# Reshaping a nanobody against a treble clef zinc finger

The nanobody covers a surface made mostly of loops, with exposed tyrosines, a short helix and accessible backbone, on a treble clef zinc finger domain-containing protein from Chloroflexota.

Target sequence: MGKISPEYNLKVLYPDIAKQWDIKKNHPLKPEDFTPGSGKKKIWWICEKQHSYDSTIKSRTRGTGCSMCCLESRK

Starting nanobody: QVQLQESGGGLVQAGGSLRLSCAASGSTSSISFLGWYRQAPGKEREFVAGINSDGGITYADSVKGRFTISRDNDTVYLQMNSLKPEDTAVYYCAAFIEDDDDDNDADVYWGQGTQVTVSS

This is the structural model for those sequences.
């Protein structure tokens, strides 16, 4: 039974993270196709400052974000 | 296998508070996400609040600031404050178990539900 659940997916549970999904680079994959703990596939994201990067969904739901934003804030 | 038992529902006046409990038993160490969902008559079941295995918490926008989810071992609580008639629903506890080897594979276990009725 590994079907996508309309009640348990990234879009429903983590909409703010799902908004950063790179639709073009990830096509045909969508946030509603994945569970929040999904960790096998690297997904493309676009952060608020328009940095493009890849990371697993699991890393994102555990609080990891754009490394470019992290490096810029340290400088 | 996971079994879930909800309690704490009831009838309350608008502006009041209720605290729901969900006791999990069985293979609880495998649970990836424990959460509350609700279903009002004639509507689809909707997410309310949940806790992942790392302790991260997420809320539906409609309940932010009014509801607080917490966890004590295998029991999850939903403190519901400032209740509105719109919060009237059957509240379900759900446990999701994800397989680390399958990005789209999650088993789900539902409780029987507990009725929350908020009168004006």
């Amino acid at each position: 039974m590994g079907k996508i659940s309309p009640e348990y997916n990234l879009k429903v549970l983590y909409p703010d993270i799902a908004k950063q999904w790179d639709i073009k680079k990830n096509h045909p994959l969508k946030p509603e196709d994945f569970t929040p703990g999904s960790g096998k596939k690297k997904i493309w994201w676009i952060c608020e400052k328009q940095h493009s990067y890849d990371s697993t969904i699991k890393s994102r739901t555990r609080g990891t974000g754009c490394s470019m934003c992290c490096l810029e804030s340290r400088k | 296998q996971v079994q879930l038992q909800e309690s704490g529902g009831g009838l309350v006046q608008a502006g009041g508070s209720l605290r729901l409990s969900c006791a999990a038993s069985g293979s609880t160490s495998s649970i990836s996400f424990l959460g509350w969902y609700r279903q009002a008559p004639g509507k689809e079941r909707e997410f309310v609040a949940g806790i992942n295995s790392d302790g991260g918490i997420t809320y539906a926008d409609s309940v932010k600031g009014r509801f607080t989810i917490s966890r004590d071992n295998d029991t999850v609580y939903l403190q519901m404050n400032s209740l509105k008639p719109e919060d009237t629903a059957v509240y379900y506890c759900a446990a999701f178990i994800e397989d680390d080897d399958d990005d789209n594979d999650a088993d789900v276990y539902w409780g029987q539900g507990t009725q929350v009725t908020v009168s004006s």

All structures and outcomes here are computed predictions, untested by experiment. Numbering runs sequentially along each chain, without an antibody scheme. Substitutions are always in the binder, and each variant is compared with the working design, the best so far.

## E98S+N104S+D105E

Which is predicted to bind more tightly, this variant or the starting nanobody? The starting nanobody, by far. In its CDR3, E98 hydrogen-bonds to target Y8, T35 and G37, and N104 to the target D33 backbone. Serines may be too short to substitute, but the variant has no reliable pose to inspect.

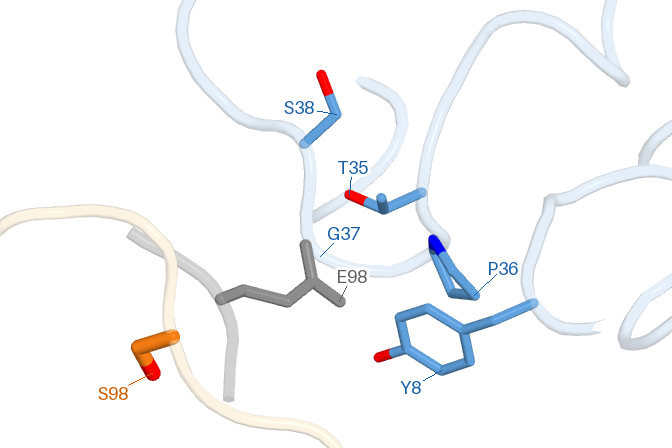
E98S overlaid on the earlier pose near target Y8, T35 and G37, with the old side chain gray, the new orange and the target blue. These views use one predicted model apiece and draw its polar contacts as dashes; the text follows the consensus of the predictions, so the two can differ.

## D100P+D105Y

Does D100P+D105Y enhance predicted binding? Yes, and it becomes the working design. Y105 rests against target K3, where aspartate had no steady contact, while P100 only grazes target K40, as before. Binder D103 and N104 gain backbone hydrogen bonds, perhaps because proline stiffens CDR3.

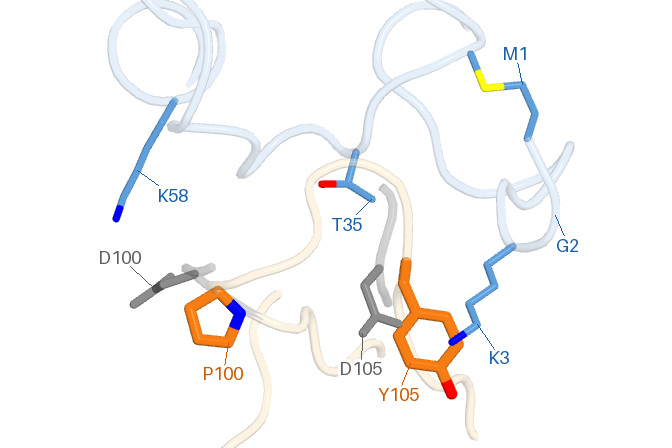
D100P+D105Y with target K3, T35 and K58.

## F33Y+D101K+Y105I

What is the predicted binding verdict here? Unfavorable: weaker binding. In CDR1, Y33 keeps target Y8 and L13 but loses Y14, and I105 gives up the packing against target K3. K101 retains its backbone bond to target K40, though it brings a like charge nearby.

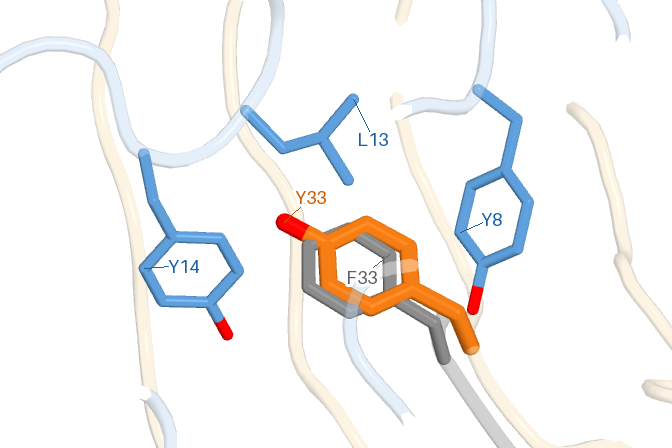
F33Y with target Y8, L13 and Y14.

## N52F+T58K+F96I+D103G

If these four go in, does predicted binding go down? No, it goes up, and all are carried forward. In CDR2, F52 packs against target Y14, which asparagine only brushed, and binder K58 adds packing on target L13. I96 still meets target Y8. G103 surrenders aspartate's hydrogen bonds, but neighboring D102 now bonds to the target G39 backbone and reaches target K58. Glycine may let the loop settle differently, though no substitution is isolated.

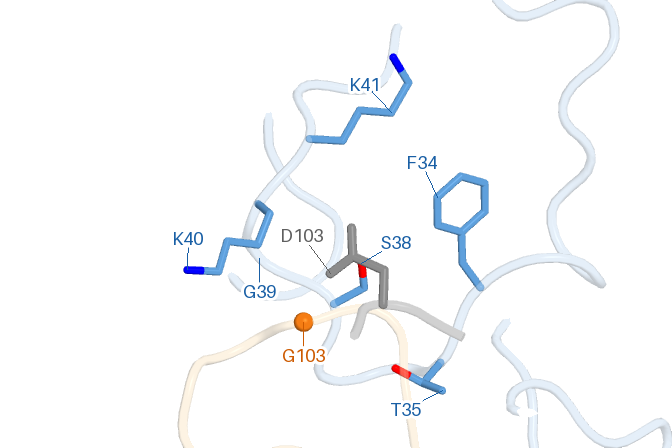
D103G with target T35, S38, G39 and K40.

## G103D+N104F+D107T

Does modelled binding rise with this set? No, it falls sharply. D103 regains hydrogen bonds, but F104 cannot make asparagine's bonds to the backbone of target D33 and T35, and binder D102 lets go of target G39 and K58. Position 107 has no steady contact either way.

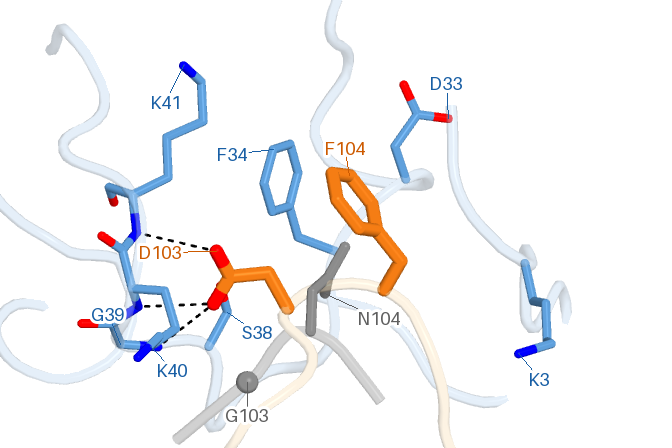
G103D+N104F with target D33, F34, S38 and K40.

## I96F+D102S+N104F

Would these be expected to help or hurt the interaction? Hurt, badly. F96 meets target Y8 as isoleucine did, but S102 loses the salt bridge to target K58 and the bond to G39. F104 packs on target D33 and F34 without hydrogen bonding, so two polar anchors disappear together.

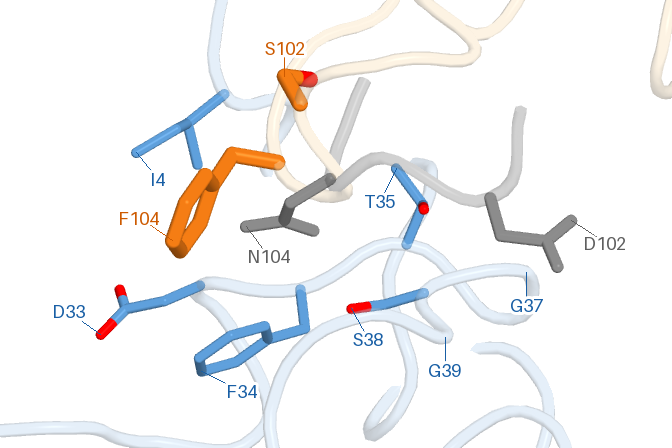
D102S+N104F with target D33, F34, T35 and G39.

## F33I+D102N+Y105K+A106G

Which should bind more tightly, this variant or the working design? The working design, by a wide predicted margin. No dependable pose emerges. Plausibly, shrinking binder F33 and A106 uncovers target Y8, while neutral N102 forfeits the salt bridge.

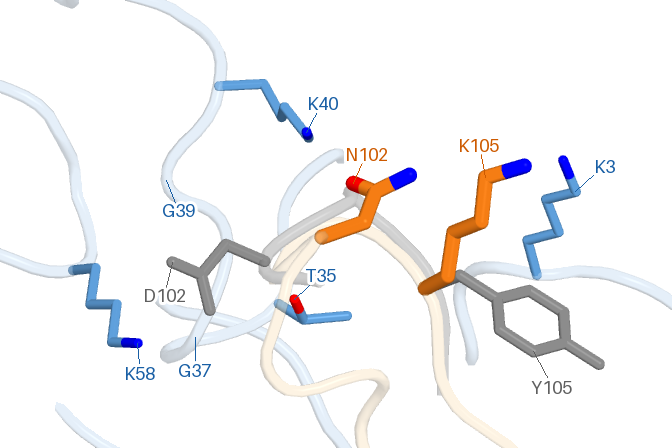
D102N+Y105K overlaid on the earlier pose near target K3, G39 and K58.

## F52G+D101Y+N104H+Y105F

Is computed binding enhanced here? No, it is greatly diminished. Y101 gains packing on target K40, and F105 on target G2 and K3. However, G52 abandons target Y14, H104 lacks asparagine's hydrogen bonds, and binder D102 loses its hold. The added aromatic contacts seem poor compensation.

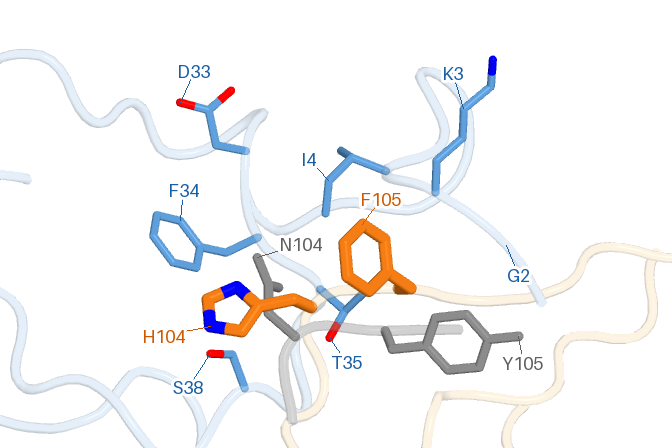
N104H+Y105F with target G2, K3, F34 and T35.

## F52H+I96W+G103Y+Y105L

How is this combination predicted to fare? Unfavorably, with much weaker binding. Its pose is too uncertain to explain why. Tryptophan could crowd target Y8, and tyrosine at 103 could restrict a loop that glycine leaves flexible.

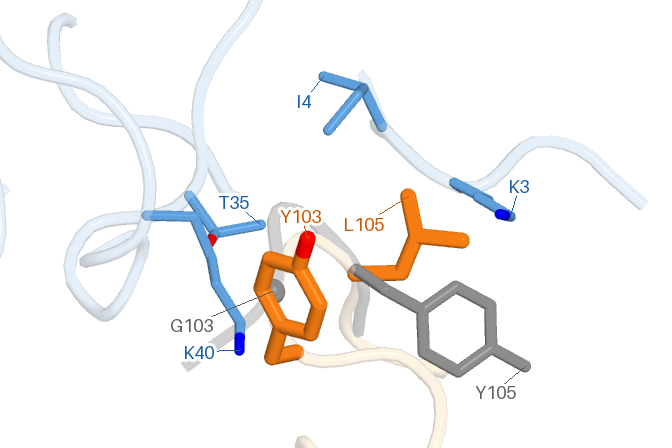
G103Y+Y105L overlaid on the earlier pose near target K3, T35 and K40.

## I96F+N104F+D107T

Does predicted binding go down with these three? Yes, it drops steeply. F96 keeps target Y8, and T107 stays clear of the target. F104 retains only packing on target F34. Binder D102 disengages even with G103 in place, suggesting that N104 helps position it.

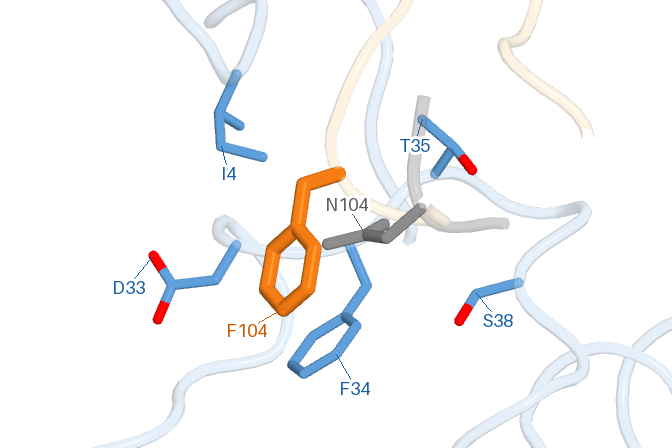
N104F with target D33, F34 and T35.

## K58I+E98V+N104S+A106V

Does expected binding rise after these substitutions? No, it falls a long way. I58 and V98 keep some packing but lose hydrogen bonds, to target L13 and to target Y8, T35 and G37 respectively. S104 and V106 instead bond to the target K3 backbone, suggesting a displaced CDR3.

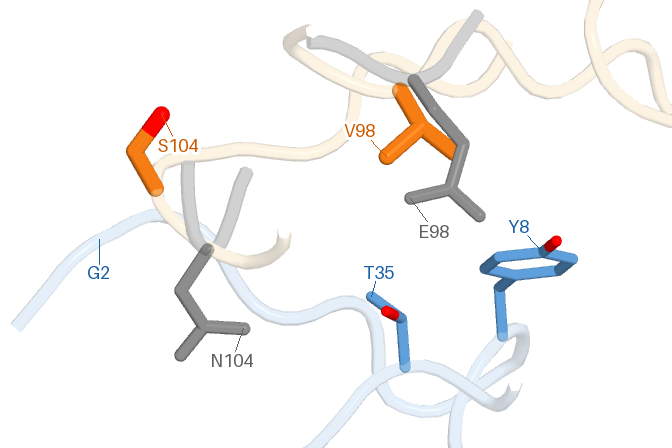
E98V+N104S near target G2, Y8 and T35, with the old binder overlaid on the new pose.

## D102Y+G103P+Y105V+V108G

Would this set help or hurt modelled binding? Hurt, severely. No trustworthy pose results. Y102 removes the charge that pairs with target K58, and P103 may impose an unsuitable bend. The replaced Y105 and V108 had only glancing contacts.

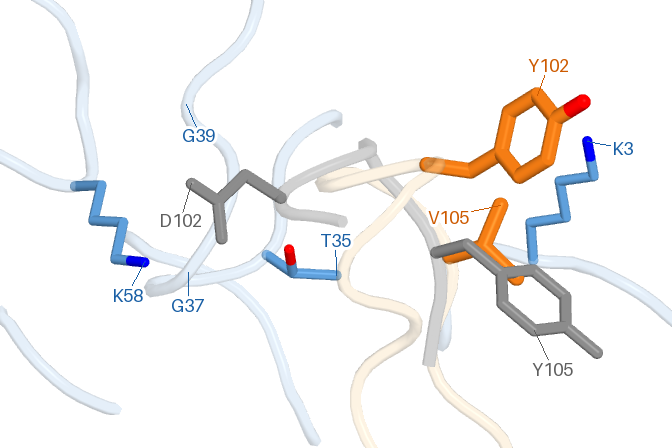
D102Y+Y105V overlaid on the earlier pose near target K3, G39 and K58.

## I96F+D102S+G103D

Between this variant and the working design, which is predicted to bind better? The working design. F96 keeps target Y8, and D103 bonds extensively along target T35 and S38 to K41. Yet S102 releases target G39 and K58, and the unchanged binder N104 loses its hydrogen bonds. Aspartate at 103 appears to compete with its neighbors' arrangement.

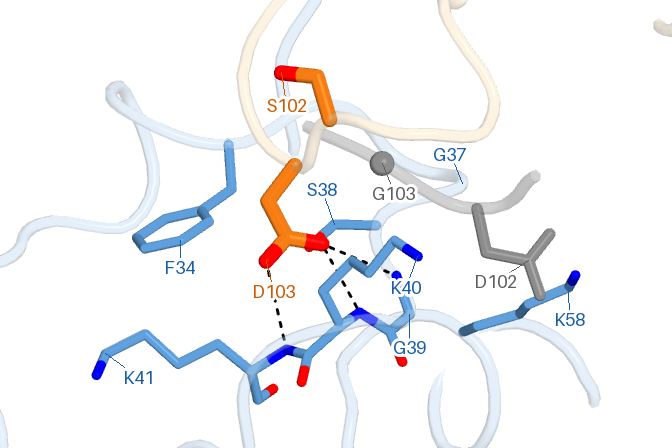
D102S+G103D with target S38, G39, K40 and K58.

## G103D+N104F

Does this pair enhance predicted binding? No, it greatly diminishes it. D103 again gains hydrogen bonds, while F104 loses them and binder D102 detaches from target G39 and K58. The earlier setback with this pair therefore did not require D107T.

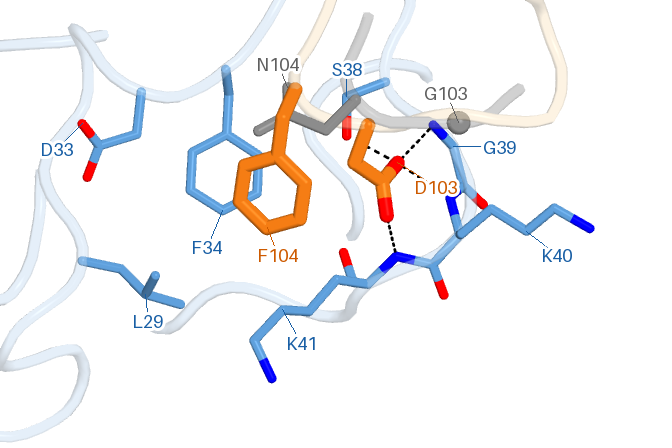
G103D+N104F near target D33, F34 and K40, with the old binder overlaid on the new pose.

## I96F+D101L+Y105G

What is the computed verdict on these three? Favorable: stronger binding, making this the working design. F96 packs on target Y8, while L101 and G105 touch the target only lightly, like their predecessors. Framework R45 recovers a salt bridge with target E7, and binder E98 gains packing on target G37. Glycine may ease the loop's fit, but the credit cannot be divided.

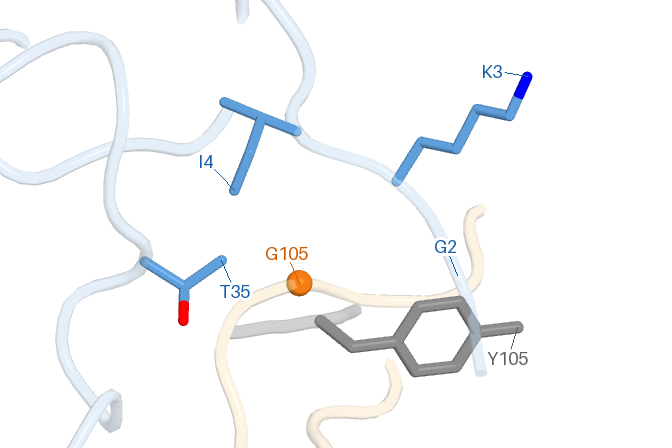
Y105G with target G2, K3, I4 and T35.

## N104F+G105Y

With this pair, does predicted binding go down? Yes, it drops heavily. Y105 packs on target G2 and K3, but F104 loses the bonds to target D33 and T35. Binder D102's bond to target G39 and the R45 salt bridge also vanish.

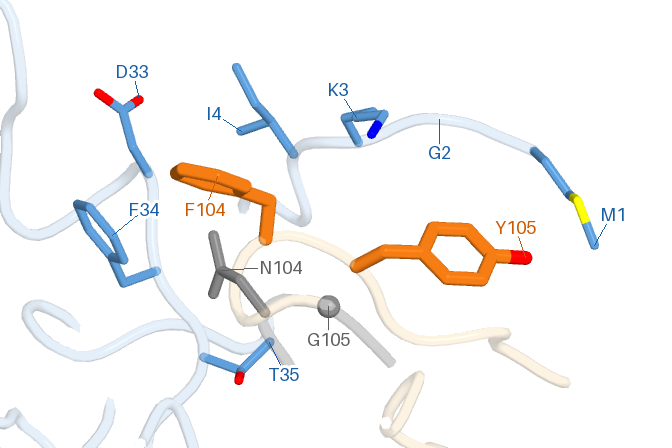
N104F+G105Y with target G2, K3, D33 and F34.

## What this target wants

The best design comes from I96F+D101L+Y105G and is predicted to bind far better than the start. Overall it carries N52F+T58K+D100P+D101L+D103G+D105G.

Final nanobody: QVQLQESGGGLVQAGGSLRLSCAASGSTSSISFLGWYRQAPGKEREFVAGIFSDGGIKYADSVKGRFTISRDNDTVYLQMNSLKPEDTAVYYCAAFIEDPLDGNGADVYWGQGTQVTVSS

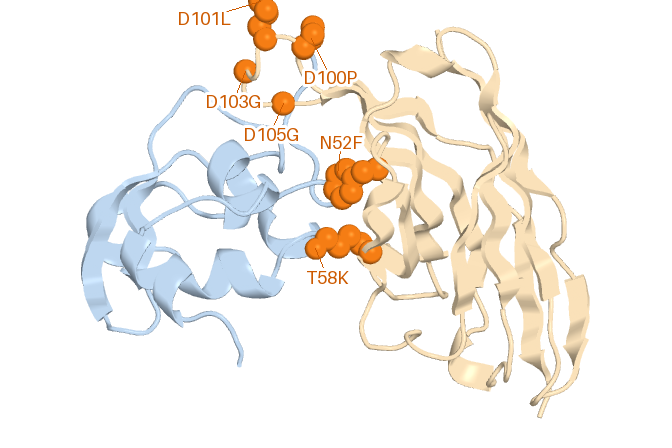
The whole final complex, with the target pale blue, the binder pale orange and side chains that differ from the start as orange spheres.

The predictions favor hydrophobic cover for target Y8, V12, L13 and Y14, supplied by binder F33, F47, F52 and F96, although isoleucine also serves at 96. Binder K58 adds packing and a hydrogen bond to the target L13 backbone, while framework Y37, R45 and W110 surround target E7.

Along the target loop from D33 to G39, they favor well-placed polar side chains in CDR3: glutamate at 98, asparagine at 104, and aspartate at 102, which also pairs with target K58. Glycines at 103 and 105 accompany the best arrangement, with A106 against target K3 and Y8.

They disfavor trading these hydrogen bonds for bulk or shortening the side chains that make them. Every variant replacing N104 is predicted to bind far worse, and every one replacing E98 or D102 also loses ground, though none of these substitutions is tested alone.